The binder covers a surface of a Bacteroidota muconolactone isomerase domain-containing protein where an aromatic patch, a helix bearing acidic side chains and a stretch of strand lie together. It is a 118-residue nanobody, with binding loops CDR1, CDR2 and CDR3.

Target: MNRIAVITTKYASNYPDVDFEALKQKEIPMVMKWKEEGIIENFFVRTDANGAMLFFKDMEMEQVANKIESLPFFPYLEKVEYIDLNKIF

Starting nanobody: QGQLVESGGGLVQPGGSLRLSCADAGDSFSRNIMAWYRQAPGKERELVARITSNGIAPYADFVKGRFTISRDNAKSTLYLQMNSLKPEDTAMYYCARIRMRFESKTYWGQGTRVTVSA

The two are predicted to dock like this:
Amino acid sequence: MNRIAVITTKYASNYPDVDFEALKQKEIPMVMKWKEEGIIENFFVRTDANGAMLFFKDMEMEQVANKIESLPFFPYLEKVEYIDLNKIF
Amino acid sequence: QGQLVESGGGLVQPGGSLRLSCADAGDSFSRNIMAWYRQAPGKERELVARITSNGIAPYADFVKGRFTISRDNAKSTLYLQMNSLKPEDTAMYYCARIRMRFESKTYWGQGTRVTVSA
Repeated sequence: MNRIAVITTKYASNYPDVDFEALKQKEIPMVMKWKEEGIIENFFVRTDANGAMLFFKDMEMEQVANKIESLPFFPYLEKVEYIDLNKIF
Repeated sequence: QGQLVESGGGLVQPGGSLRLSCADAGDSFSRNIMAWYRQAPGKERELVARITSNGIAPYADFVKGRFTISRDNAKSTLYLQMNSLKPEDTAMYYCARIRMRFESKTYWGQGTRVTVSA
């Protein structure tokens, strides 16, 4: 079973007049819908709020990238990493 | 191939305007985030503005209200309209193509100089 981990980094302090809380309220339901569709296994947000980790199930890298690029936080990301994984257990 | 070439810099008085252009010779312009950065002498390169393929454009705090980033995907050209220029805007301005797909990598132009002085 393949997994793709996506690790995002942002620095909200670089955009002080952007309402990141409002963007979060748009983004979380989108990811929750993906969970309901069975394409996300886990979603973590860093405790410092400077990034997230998303674990996609059984998807191709291009499909995952399209999902990430649709997210409200995407325009403000400093870095995005995509890591192919094999699930051991 | 994939060169970024800036133009439109120059000398301007405080309060004046300039329009910077950046031509992207590559064929991936429309898919990438594009950005303007600047670097004043003795300072680190800093973000001015960026714009996604679909036109969402975050700005650095110091720019708000004075500069407008835009892109013409048909011409593979990025623009920065700079109004109400101040001496502190004096810098080399760099076009950047930012690839976020699969890995994050930034490709830089050669820069165009903007000088704002009385």

Numbering is sequential along each chain and follows no antibody scheme. All structures and changes in binding described here are computed, not measured. Each design is made from and compared with the template, the best design so far.

## Design 1: T52N/I56E

The predicted binding outcome for T52N/I56E, against the starting template, is a loss. The binder's Thr52 and Ile56, in CDR2, both rest on target Pro75, whereas the variant cannot be placed reliably. An amide and a carboxylate are plausibly poor partners for that nonpolar ring.

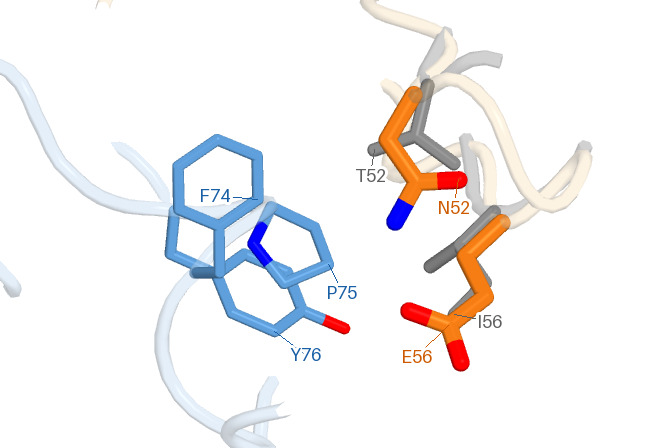
T52N/I56E beside target Phe74, Pro75 and Tyr76, with old side chains gray, new ones orange and target residues blue. Only one of the repeated predictions is pictured each time, with dashes for its possible hydrogen bonds; the text follows the consensus of the predictions, so the two can differ.

## Design 2: R101L/F102M

Per the model, R101L/F102M probably lowers affinity for the target. In CDR3, Arg101 forms a salt bridge with target Glu69, hydrogen-bonds to Asn66 and the Glu62 backbone, and lies against Ala65. Neighbouring Phe102 covers target Met61 and Glu62. The variant's placement is uncertain, and leucine cannot supply arginine's polar bonds, though either substitution may contribute.

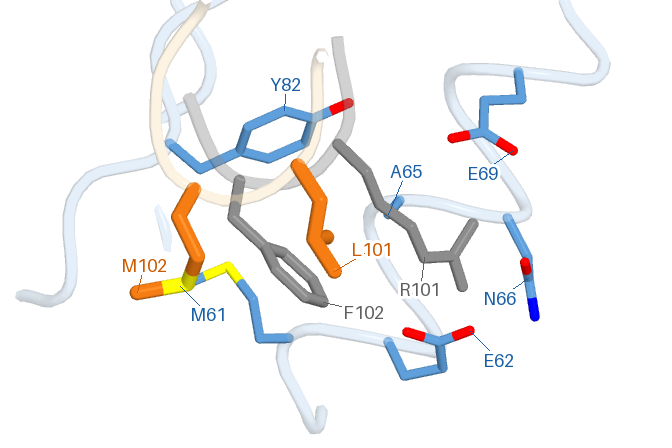
R101L/F102M with target Met61, Glu62, Asn66 and Glu69.

## Design 3: P58A/R101I

In the P58A/R101I variant, modelled binding is far weaker than in the template. Alanine removes the binder's Pro58 ring from target Tyr15, Pro75 and Tyr76, while isoleucine offers no charge to the acidic helix. No dependable complex emerges to show which matters more.

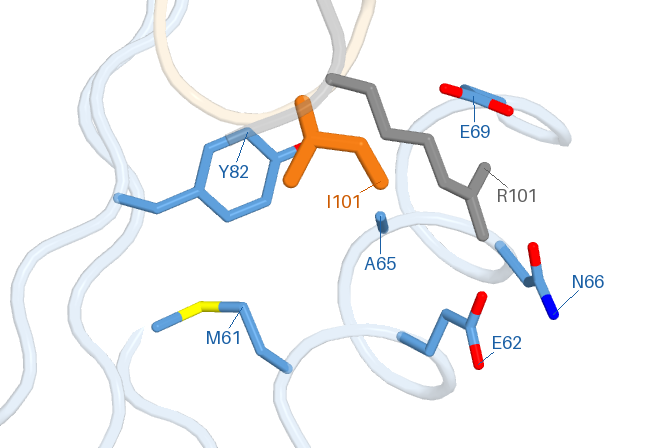
R101I, overlaid on the template's pose, near target Glu62, Asn66 and Glu69.

## Design 4: P58F/M100L

Against the template, the computed outcome for P58F/M100L is a wash, so neither substitution is kept. The binder's Phe58 meets target Asn14 in place of proline's partners. Its Leu100 retains methionine's contacts with target Phe74 and Lys79, exchanging Glu78 for Leu77 and Val80. Packing seems to be redistributed without net benefit.

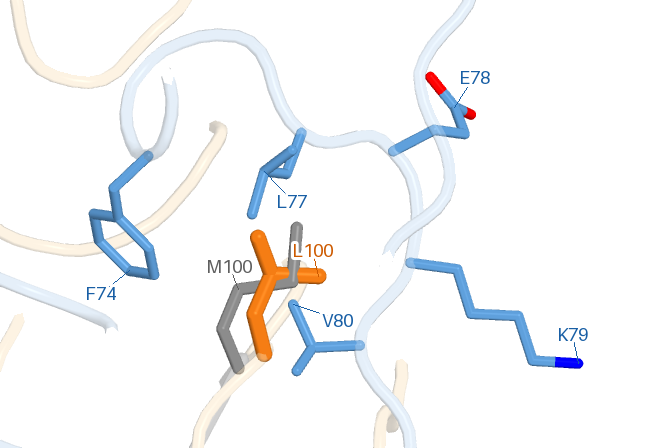
M100L among target Phe74, Leu77, Lys79 and Val80.

## Design 5: R99Q/F102P

The model suggests that R99Q/F102P boosts affinity, and this design becomes the template. Binder position 99 has no steady target contact before or after. Pro102 gives up phenylalanine's packing against target Met61 and Glu62 and only grazes Tyr82. The contacts do not explain the gain.

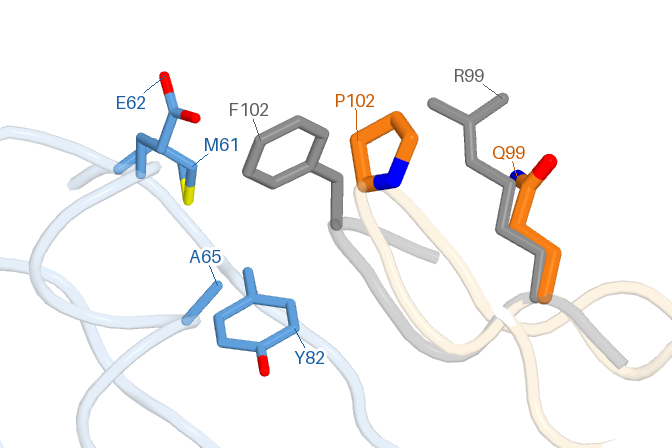
R99Q/F102P with target Met61, Glu62, Ala65 and Tyr82.

## Design 6: R50G/S104M

With R50G/S104M, the predicted association is much weaker than the template's. The binder's Arg50 and Ser104 hydrogen-bond to the backbone of target Leu77 and Val80, respectively. Glycine has no side chain and methionine no hydroxyl, which may be why the variant lacks a well-defined binding mode.

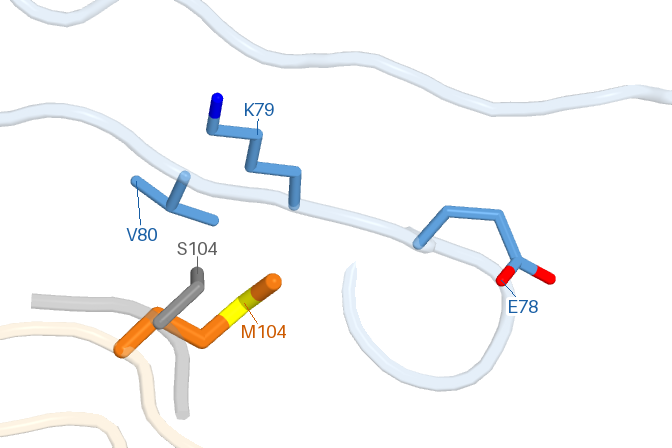
S104M, overlaid on the template's pose, beside target Glu78, Lys79 and Val80.

## Design 7: Y59M/R101S

The expected result of Y59M/R101S is a large loss of binding relative to the template. The binder's Tyr59 only brushes target Tyr15, while its Arg101 engages target Ala65, Asn66 and Glu69. The variant's geometry is unresolved; short, neutral serine is the likelier cause, although it is not tested alone.

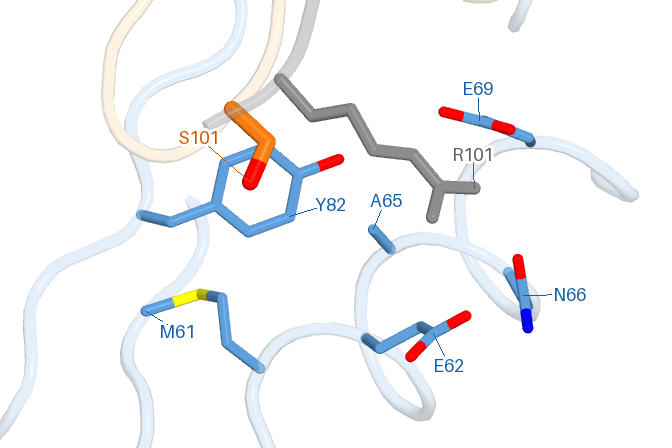
R101S with target Ala65, Asn66 and Glu69.

## Design 8: R50I/P102I

According to the model, R50I/P102I probably lowers affinity sharply. Isoleucine cannot reproduce the hydrogen bond from binder Arg50 to the backbone of target Leu77, and binder Pro102 has little contact to lose. With no trustworthy placement for the variant, lost polar bonding and altered loop shape both remain possible causes.

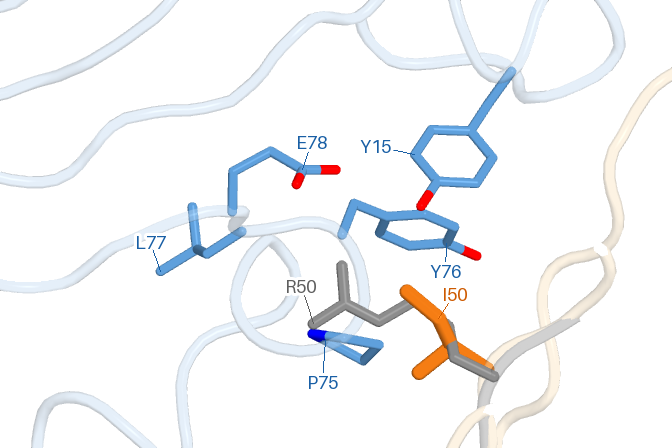
R50I, overlaid on the template's pose, near target Tyr15, Leu77 and Glu78.

## Design 9: M100R/S104T

In the M100R/S104T variant, computed binding is stronger than in the template, and both substitutions are carried forward. The binder's Met100 simply packs against target Phe74, Leu77 and Lys79. Arg100 lies against Phe74, Lys79 and Val80 and also hydrogen-bonds to the backbone of Phe74 and Leu77. Binder Thr104 preserves serine's contact with target Lys79 and its bond to the Val80 backbone.

The nanobody shifts: its Thr52 gains target Tyr15 and Tyr76, and its Arg50 trades the bond to target Leu77 for packing against Tyr15. Arginine's greasy stem and hydrogen-donating tip appear well suited here, but the two substitutions cannot be credited separately.

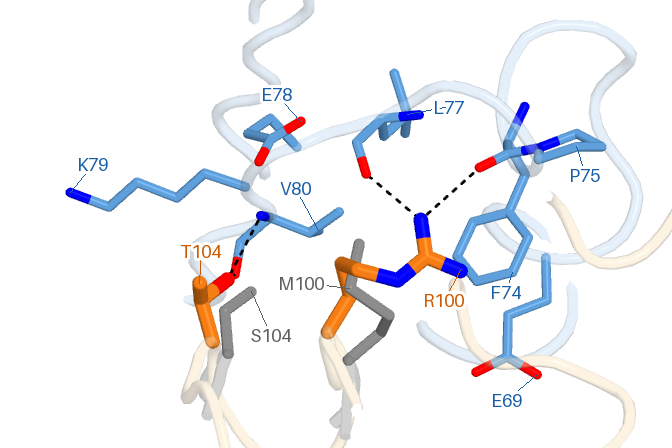
M100R/S104T with target Phe74, Leu77, Lys79 and Val80.

## Design 10: R31T/I33L

Compared with the new template, R31T/I33L brings a large predicted loss. In CDR1, Arg31 pairs with target Glu69, while Ile33 skims target Tyr15, Pro75 and Leu77. The variant has no convincing orientation; removal of the salt bridge is a reasonable explanation, although leucine's different branching could also matter.

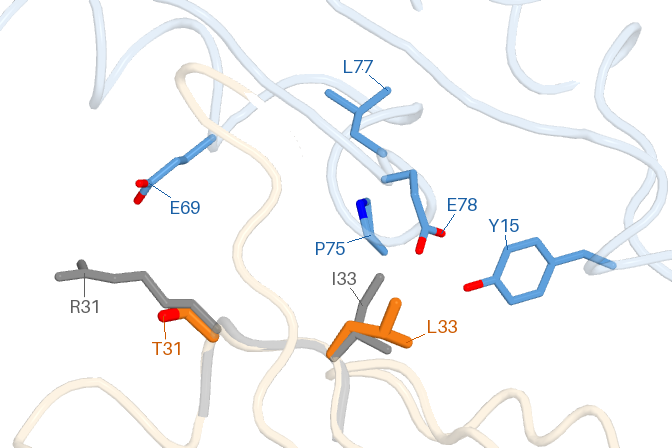
R31T/I33L, overlaid on the template's pose, with target Tyr15, Glu69, Pro75 and Leu77.

## Design 11: N54S/T104S

The model indicates that N54S/T104S probably reduces affinity greatly. The binder's Asn54 sits against target Pro75 and hydrogen-bonds to Tyr76, which a shorter serine may not reach. Serine at binder position 104 makes threonine's contacts in earlier templates, so suspicion leans toward position 54, but the modelled complex is too uncertain to confirm this.

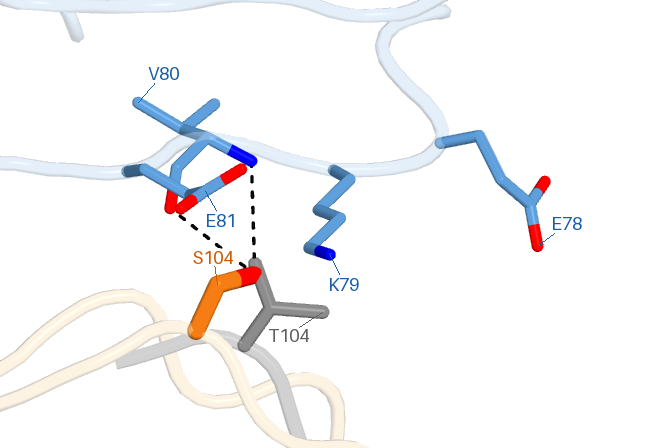
T104S beside target Glu78, Lys79, Val80 and Glu81.

## Design 12: S53R/R101K

With S53R/R101K, binding is expected to be far weaker than in the template. Binder Arg101 here forms salt bridges with target Glu62 and Glu69 and a hydrogen bond with Asn66; binder Ser53 scarcely meets target Pro75. The variant cannot be positioned with confidence. Lysine keeps the charge but may miss arginine's bonding geometry, and the bulky Arg53 may crowd CDR2.

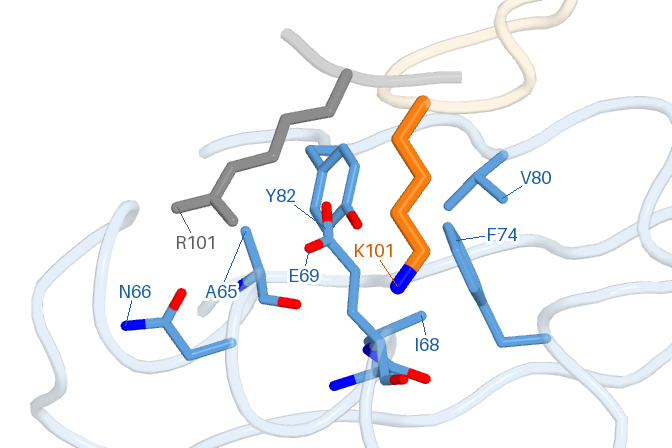
R101K, overlaid on the template's pose, near target Ala65, Asn66 and Glu69.

## Design 13: P102F

The modelled outcome for P102F is a large gain, making it the template. Where proline only grazes target Tyr82, the restored phenylalanine covers Met61, Glu62 and Ala65, probably burying nonpolar surface on the helix. The gain in design 5 may therefore have come despite proline, although the surrounding loop has since changed.

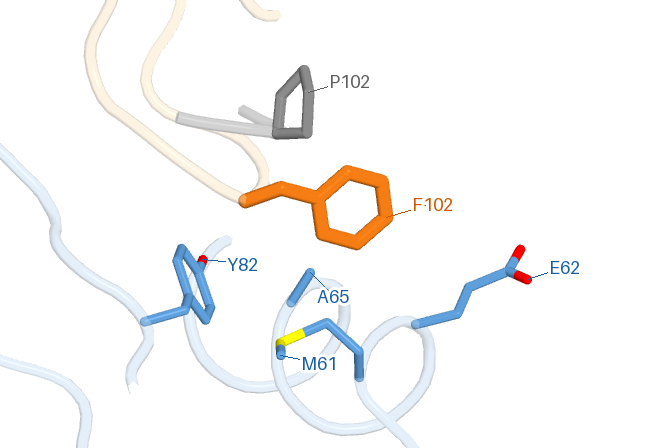
P102F with target Met61, Glu62, Ala65 and Tyr82.

## Design 14: T52I/I56V

Per the model, T52I/I56V probably cuts affinity steeply. The binder's Ile52 touches target Tyr15, Pro75 and Tyr76 just as threonine does, while its Val56 meets target Tyr15 instead of Tyr76. The missing hydroxyl or shorter reach may matter, but such modest contact changes do not account for so large a loss.

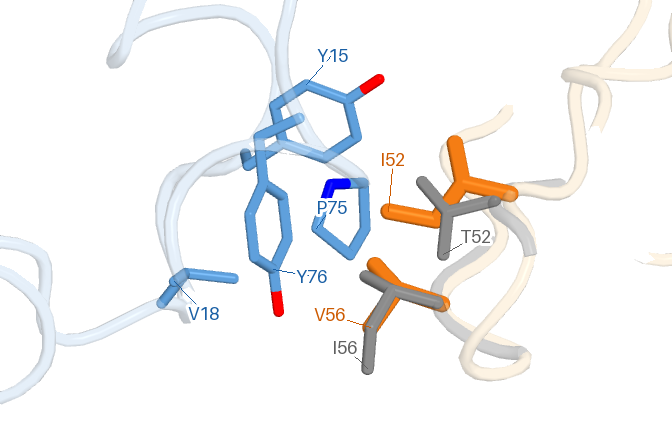
T52I/I56V with target Tyr15, Val18, Pro75 and Tyr76.

## Design 15: R100Y/E103L

In the R100Y/E103L variant, the predicted hold on the target is much weaker than the template's. Tyrosine is unlikely to reproduce the bonds from binder Arg100 to the backbone of target Phe74 and Leu77. Binder Glu103 makes only glancing contact with target Val80 and Tyr82, but without a reliable variant structure its role stays open.

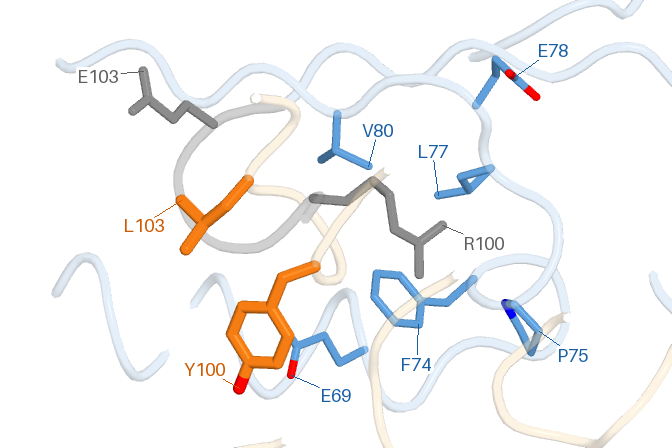
R100Y/E103L, overlaid on the template's pose, near target Phe74, Leu77 and Val80.

## Design 16: N54V/R100L

The computed binding outcome for N54V/R100L, against the template, is a loss. Binder Val54 still touches target Pro75 but cannot hydrogen-bond to Tyr76. Binder Leu100 fits against target Phe74, Leu77, Lys79 and Val80 without arginine's backbone bonds. Retained packing and a new hydrogen bond from binder Arg50 to target Tyr15 apparently fail to compensate.

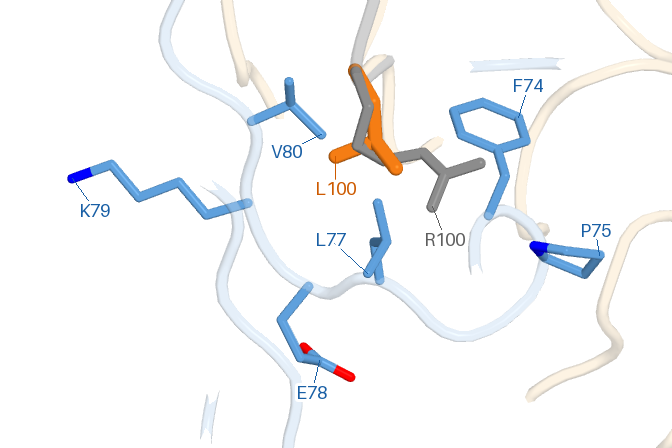
R100L among target Phe74, Leu77, Lys79 and Val80.

## What the surface favors

The best design overall is design 13, which carries R99Q/M100R/S104T and is predicted to bind far better than the starting nanobody.

Final nanobody: QGQLVESGGGLVQPGGSLRLSCADAGDSFSRNIMAWYRQAPGKERELVARITSNGIAPYADFVKGRFTISRDNAKSTLYLQMNSLKPEDTAMYYCARIQRRFETKTYWGQGTRVTVSA

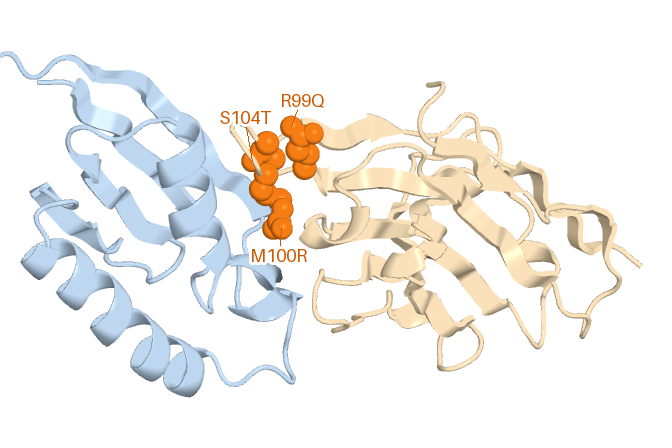
The final complex, with the target pale blue, the binder pale orange and the R99Q/M100R/S104T side chains as orange spheres.

The predictions favor a CDR3 that combines packing with directed polar bonds: Arg100 for the backbone of target Phe74 and Leu77, Arg101 for target Asn66 and Glu69, and a small hydroxyl side chain at 104 for the target's Val80 backbone. Binder Phe102, over target Met61, Glu62 and Ala65, is the only preference isolated by a single substitution.

Around the target's Tyr15, Pro75 and Tyr76, they favor keeping binder Thr52, Asn54 and Ile56, for close packing and a hydrogen bond from the amide. Binder Arg31 and Arg50 supply positive partners for target Glu69 and Glu78. The models disfavor designs that replace these interface arginines, even with lysine at 101, or trade hydrogen-bonding groups for purely nonpolar ones, though this evidence comes from paired substitutions.